Student: Which surface of the target, a bacterial GPW/gp25 family protein, does this 79-residue minibinder cover?

The target sequence is: MYSLVERDTVKSILQNIRLILTTVQGSDIHRPDFGSRLYLFIDKPLNAITIGRIKVEIKDAILKWEQRVEIEDIALKKDYINAKLNIQMKLRIKETEEVINTQLWL

The starting binder is: MTEEQRLILLTAFQGLYYFNNDDETQLNFEEEDIEAEETVEFMGEFLNYLKKRGADKKKLKRFEKIYKKIKKQAERKKQ

Predicted starting complex, target first:
């Protein structure tokens, strides 16, 4: 029984992170600070400056709006065939110390 | 180099320092009208700051590898 509750919490965290990173900051007039500025980087080639800036933007957006996790690591890959950005994150849930590996395509 | 350019570089260096980047292979700084030599110099200053503050050894080694690659790239472009 307790594992089902933990899975619901994990799903909630991951859904919230997807919403934070995919919502254009400023697009919600009731919450103008909600979301991220990842849209600034989607079409840029992954050079060292852009990689570092994306990682900081992800950290700042998640820390502001999803406080149930710590971020252990962020890795980025570019799919040049499909022109998409892959964001791989290693997260640690503060309450349980569970480590979750997840990814998001933009 | 302007204050805005310094902030952009500092943000990038922090992201590269704190998080793993062994999945990417593009290590250049051809952005924001910043000369490669200025970038390498400022990156070296940041690296020295991290060493003086007793930064995490694993993250410091990873960041130093990035620094050395970028320094070599900047030296080749001068030739």
């Amino acid at each position: 029984m307790y594992s089902l509750v933990e899975r619901d919490t994990v799903k909630s965290i991951l859904q919230n992170i997807r919403l934070i990173l995919t919502t254009v900051q400023g697009s919600d007039i009731h919450r103008p600070d909600f979301g991220s500025r990842l849209y600034l980087f989607i079409d840029k080639p992954l050079n060292a400056i852009t990689i570092g800036r994306i990682k900081v933007e992800i950290k700042d957006a998640i820390l502001k709006w999803e406080q149930r996790v710590e971020i252990e690591d962020i890795a980025l890959k570019k799919d040049y065939i499909n022109a998409k950005l892959n964001i791989q994150m290693k997260l640690r849930i503060k309450e349980t110390e569970e480590v979750i590996n997840t990814q998001l395509w933009l | 180099m302007t204050e805005e350019q310094r902030l952009i570089l500092l943000t990038a260096f922090q992201g590269l320092y704190y998080f793993n980047n062994d999945d990417e292979t593009q290590l250049n700084f051809e952005e924001e009208d910043i000369e490669a030599e200025e970038t390498v110099e400022f990156m070296g200053e940041f690296l020295n700051y991290l060493k003086k503050r007793g930064a995490d050894k694993k993250k410091l080694k990873r960041f130093e590898k990035i620094y050395k690659k970028i320094k070599k790239q900047a030296e080749r472009k001068k030739q």

Tutor: It covers the target helix running from A48 to K59 and part of a neighbouring strand. The binder's first helix lies along the target's, and the loop after it reaches both the helix and the strand. All structures and outcomes here come from computed predictions, and none is measured. Each trial is compared with the reference, meaning the best design so far.

Student: The first trial makes two swaps in the binder, Y18E/D22I. How does it fare?

Tutor: It comes out far ahead in the prediction and becomes the reference. Neither old residue has a steady target contact. Now E18, on the first helix, forms a salt bridge with target K59, and I22, in the loop, lies against the nonpolar target residues A48 and I51. Binder N21 and Q26 gain hydrogen bonds, and Q26 meets target I51 as binder L16 leaves it. Charge pairing and nonpolar contact may both help, but neither swap can be credited alone.

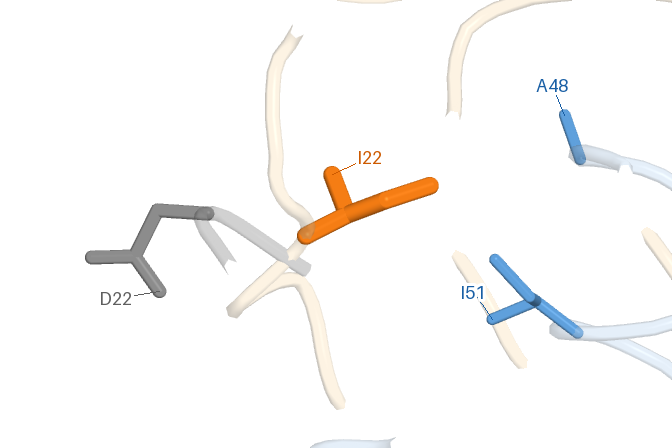
D22I beside target A48 and I51, with the old side chain gray, the new one orange and target residues blue. Throughout, dashed lines are the polar contacts of just the one model drawn; some don't hold up in repeat predictions, and the text doesn't count them.

Student: What about Q26E, in the loop?

Tutor: That falls far behind in the prediction. Binder Q26 touches target I51 and hydrogen-bonds to the backbone of target A48 and L76, while the variant has no reliable placement. Glutamate is similar in shape, but its side chain cannot donate a hydrogen bond, which may cost the link to L76.

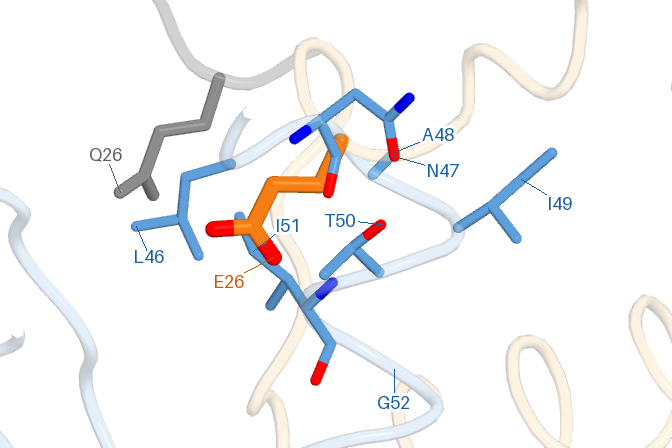
Q26E overlaid on the reference pose, with target L46 through G52.

Student: And G15Q, on the first helix?

Tutor: The prediction puts it far behind. Binder G15 just grazes target G52, K55 and V56, and with glutamine the binder's position becomes uncertain. The helices probably approach too closely here to admit a long side chain.

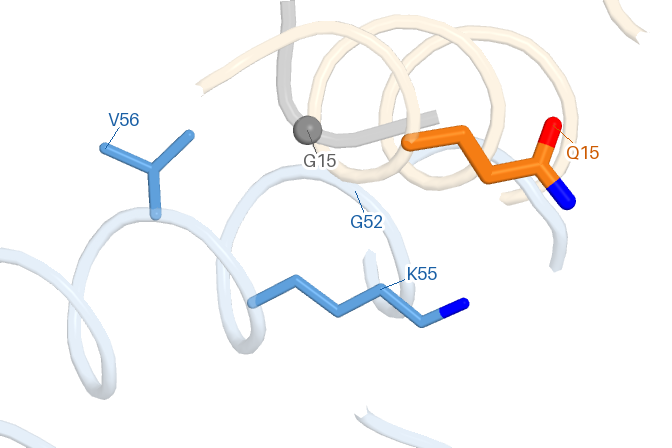
G15Q overlaid on the reference pose, near target G52, K55 and V56.

Student: What does I70M do, on the third helix?

Tutor: It comes out ahead in the prediction, so the reference now carries Y18E/D22I/I70M. Binder I70 makes no consistent contact, whereas M70 reaches target A48, and binder F29 gives up target A48 and I49. Methionine is longer and more flexible than isoleucine, which may let it reach that small nonpolar side chain.

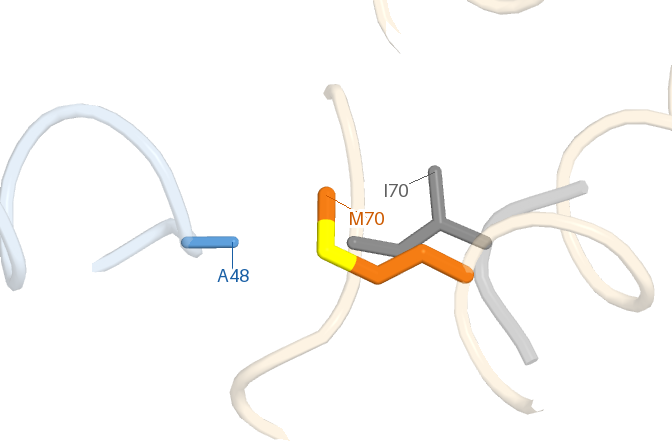
I70M beside target A48.

Student: How does the loop swap N20G compare?

Tutor: It lands far behind in the prediction. Neither residue holds a contact with the target, yet binder E18 stops lying against target K59, and binder N28 loses its contact with target N47 and its backbone hydrogen bond to target A48. Glycine may loosen the loop that positions them.

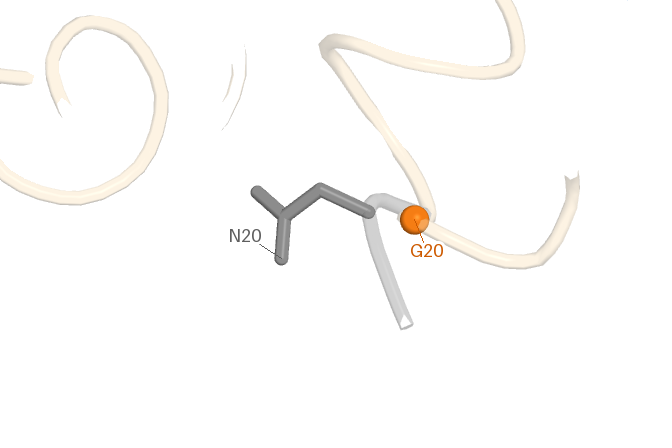
N20G with the earlier binder overlaid on the new pose, and no target residue close enough to draw.

Student: What happens with T11I/Y17F, both on the first helix?

Tutor: Together they come out far behind in the prediction. Binder T11 touches target R53 and V56, and I11 keeps only V56. Position 17 has no steady contact either way. Binder A12 also loses target G52, and binder N21 loses its hydrogen bond to target D73. Each swap removes a hydroxyl, but their effects cannot be separated.

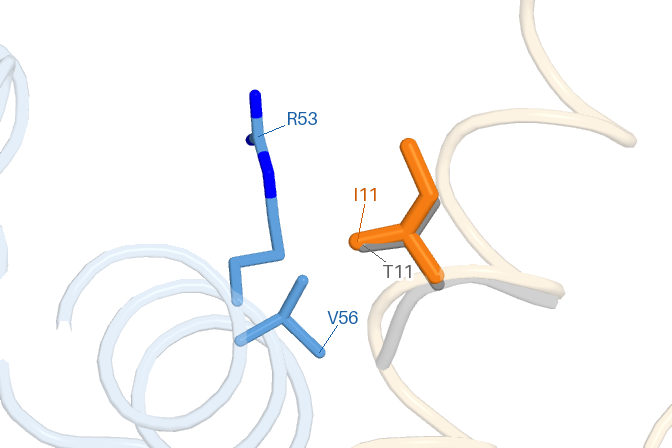
T11I beside target R53 and V56.

Student: And N21Y, in the loop?

Tutor: Far behind the reference, by the prediction. Binder N21 hydrogen-bonds to target K55 through its backbone, bonds to target D73, and rests against D73 and A75. With tyrosine, no dependable pose emerges. The ring is probably too large to reproduce asparagine's short polar link to the strand.

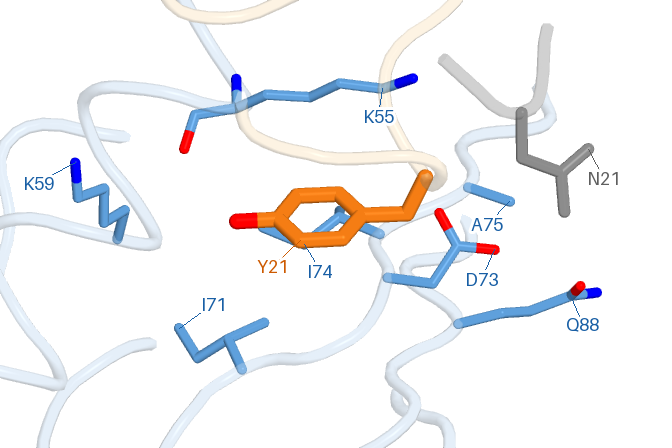
N21Y overlaid on the reference pose, with target residues including K55, D73 and A75.

Student: Further along the loop, how does E31I do?

Tutor: It comes out behind in the prediction. Binder E31 touches target P45, while I31 meets target I49 instead, and binder N21 loses target A75. The new nonpolar contact apparently fails to repay what is lost.

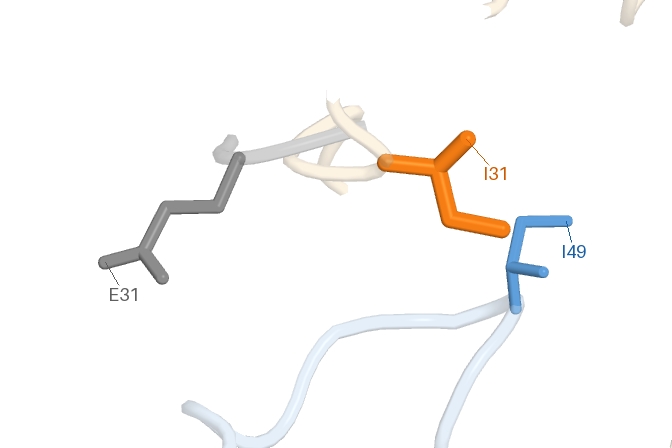
E31I near target I49, with the earlier binder overlaid on the new pose.

Student: What about T39F, on the second helix?

Tutor: This trial ends up far behind in the prediction. Binder T39 only brushes target I49, and the variant cannot be placed with confidence. So light a contact explains little, though a phenyl ring might crowd the interface or the binder's own fold.

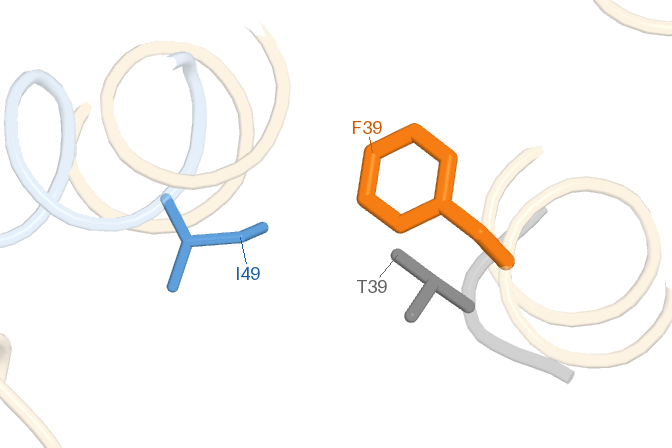
T39F overlaid on the reference pose, near target I49.

Student: What is the result for E32V, in the loop?

Tutor: The prediction leaves it far behind. Binder E32 hydrogen-bonds to target N47 and lies against N47 and I49, whereas the valine variant has no clear pose. Valine's short, nonpolar side chain cannot make that bond, which may be the reason.

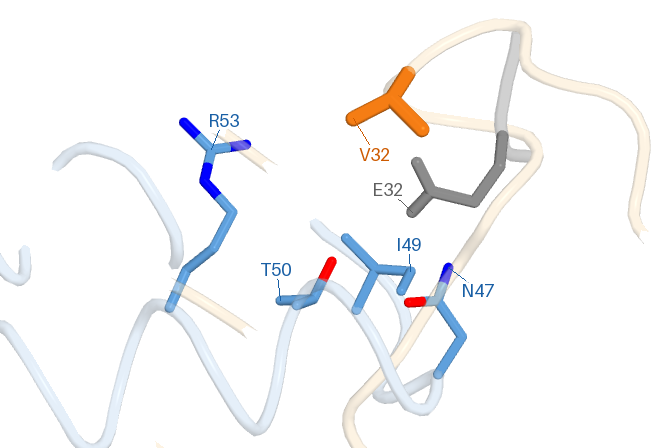
E32V overlaid on the reference pose, with target N47, I49, T50 and R53.

Student: And L9W, on the first helix?

Tutor: It drops far behind in the prediction. Binder L9 rests on target I49, a good match of aliphatic side chains. Tryptophan leaves the complex uncertain, perhaps because its broad, rigid ring does not fit there.

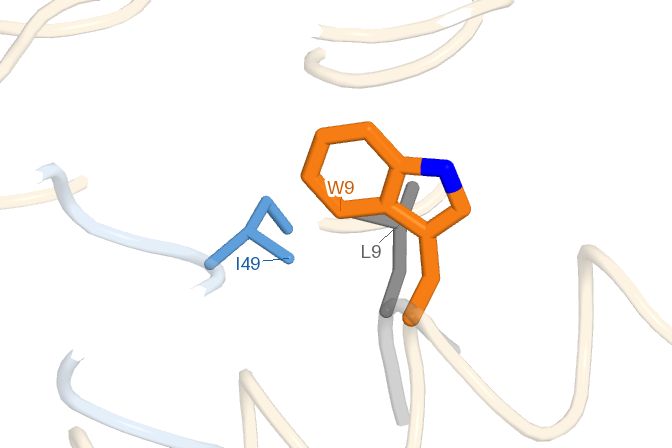
L9W beside target I49.

Student: How does the pair E18Q/E32W fare?

Tutor: In the prediction it is far behind, with no trustworthy pose. Glutamine lacks the charge for binder E18's salt bridge to target K59, and tryptophan replaces the glutamate that bonds to target N47. Either could matter, and this trial does not isolate them.

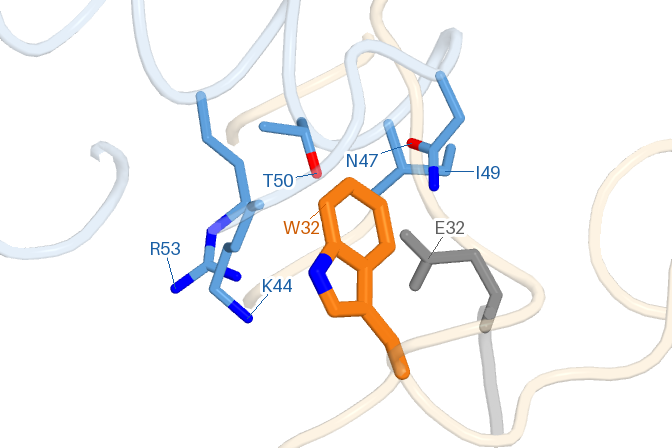
E32W overlaid on the reference pose, with target residues including N47, I49 and R53.

Student: What does A12Y do, on the first helix?

Tutor: It comes out far behind in the prediction. Binder A12 sits against target I49 and G52, and the tyrosine variant finds no convincing position. A target glycine lets a helix come close, so there is probably room for a methyl group but not a ring.

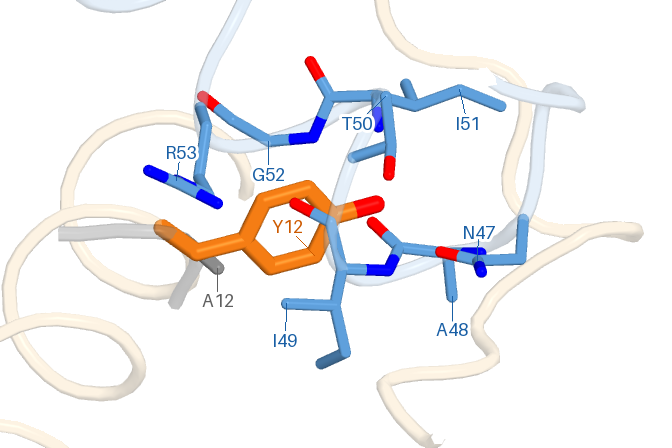
A12Y overlaid on the reference pose, with target N47 through R53.

Student: One helical turn along, what about L16Y?

Tutor: The prediction ranks that far behind too. Binder L16 covers target A48 and G52, while the variant's placement is unreliable. Leucine seems to suit this small nonpolar patch better than a longer, flat side chain with a polar tip.

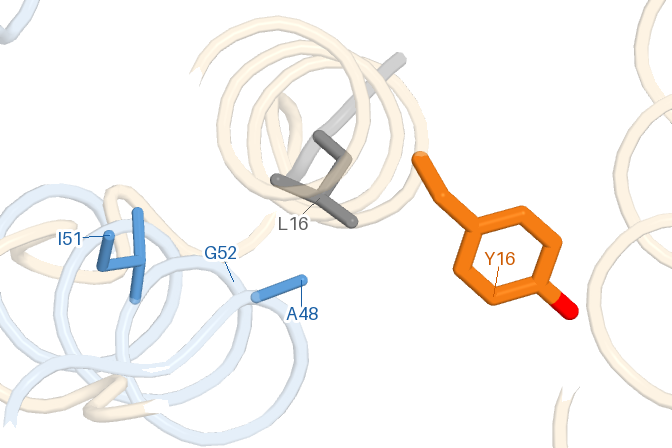
L16Y overlaid on the reference pose, near target A48, I51 and G52.

Student: How does E32T compare with the reference?

Tutor: It trails far behind in the prediction, and no firm pose replaces binder E32's contacts with target N47 and I49. Threonine can form hydrogen bonds, so polarity alone seems insufficient. Glutamate's reach or charge may be needed.

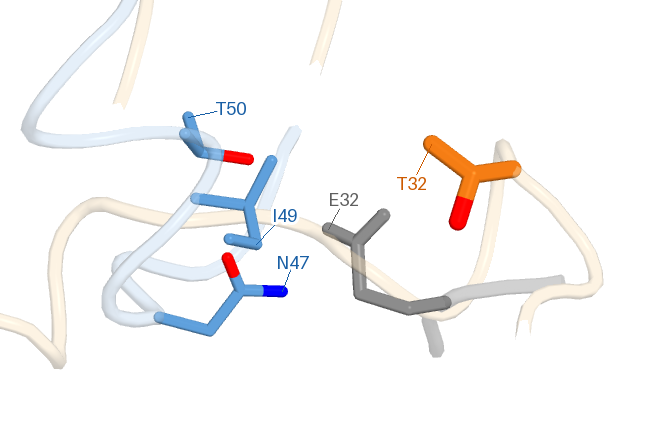
E32T overlaid on the reference pose, near target N47, I49 and T50.

Student: And G15I?

Tutor: That swap comes out far behind in the prediction. Glycine's light contact with target G52, K55 and V56 again gives way to an uncertain pose. Polar glutamine and nonpolar isoleucine fare alike, which suggests a lack of space.

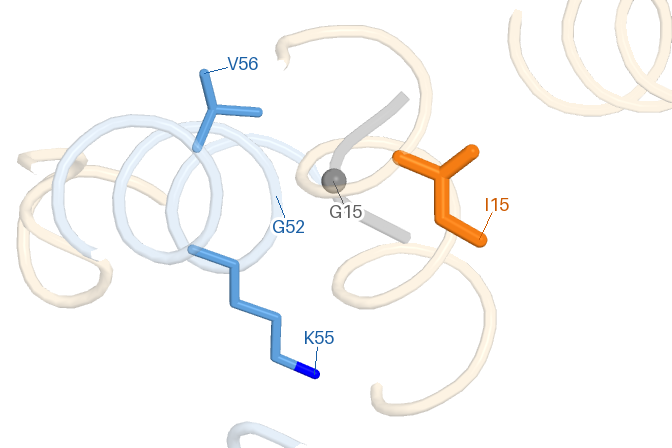
G15I overlaid on the reference pose, near target G52, K55 and V56.

Student: What happens with E32Y?

Tutor: The prediction places it far behind, without a settled pose. Tyrosine has length and a hydroxyl, yet apparently cannot stand in for glutamate at target N47. Taken with valine and threonine, this points to a preference for a slender, flexible, charged side chain.

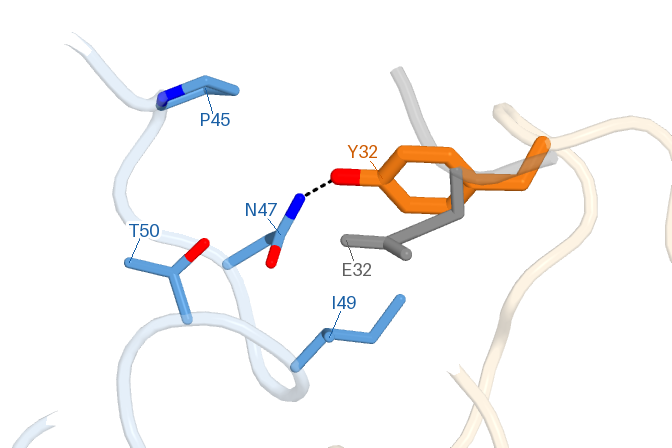
E32Y beside target P45, N47, I49 and T50.

Student: What about T11R/G15Q?

Tutor: The pair falls far behind in the prediction. Binder T11's contacts with target R53 and V56 give way to a complex that cannot be modelled confidently. Arginine might be repelled by R53, but G15Q alone is already far behind, so the effect of T11R is unknown.

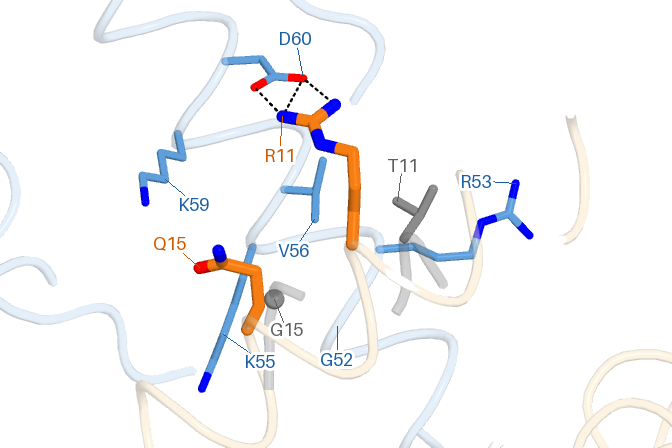
T11R/G15Q with target residues including G52, R53, K55 and V56.

Student: Which design is best overall?

Tutor: The one carrying Y18E/D22I/I70M, which comes out far ahead of the start and has a confidently predicted interface.

Its sequence is: MTEEQRLILLTAFQGLYEFNNIDETQLNFEEEDIEAEETVEFMGEFLNYLKKRGADKKKLKRFEKIYKKMKKQAERKKQ

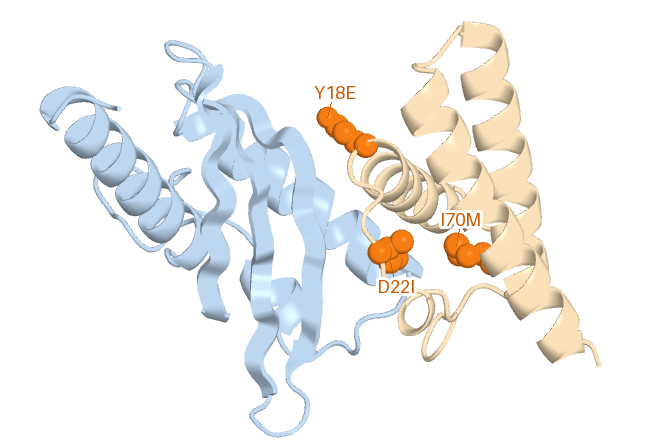
The whole final complex, with the target pale blue, the binder pale orange and the Y18E/D22I/I70M side chains as orange spheres.

Student: So what does this target want from a binder?

Tutor: The predictions favor a helix fitted closely to the target's helix. That means small binder residues, A12 and G15, opposite target G52, flanked by aliphatic L9 on target I49 and L16 on target A48. Binder I8 and T11 cover target R53, and F19 lies between the target's helix and strand.

Around that core, they favor acidic E18 facing target K59 together with nonpolar I22 on target I51, a pair introduced only jointly, and a flexible M70 reaching target A48. In the binder's loop they favor specific hydrogen bonds: N21 to target D73, Q26 to the backbone of target L76, and E32 to target N47.

They disfavor larger side chains at binder positions 12 and 15, aromatic rings at 9, 16, 21 and 39, glycine at 20, glutamate at 26, isoleucine at 31, and every replacement tried for E32.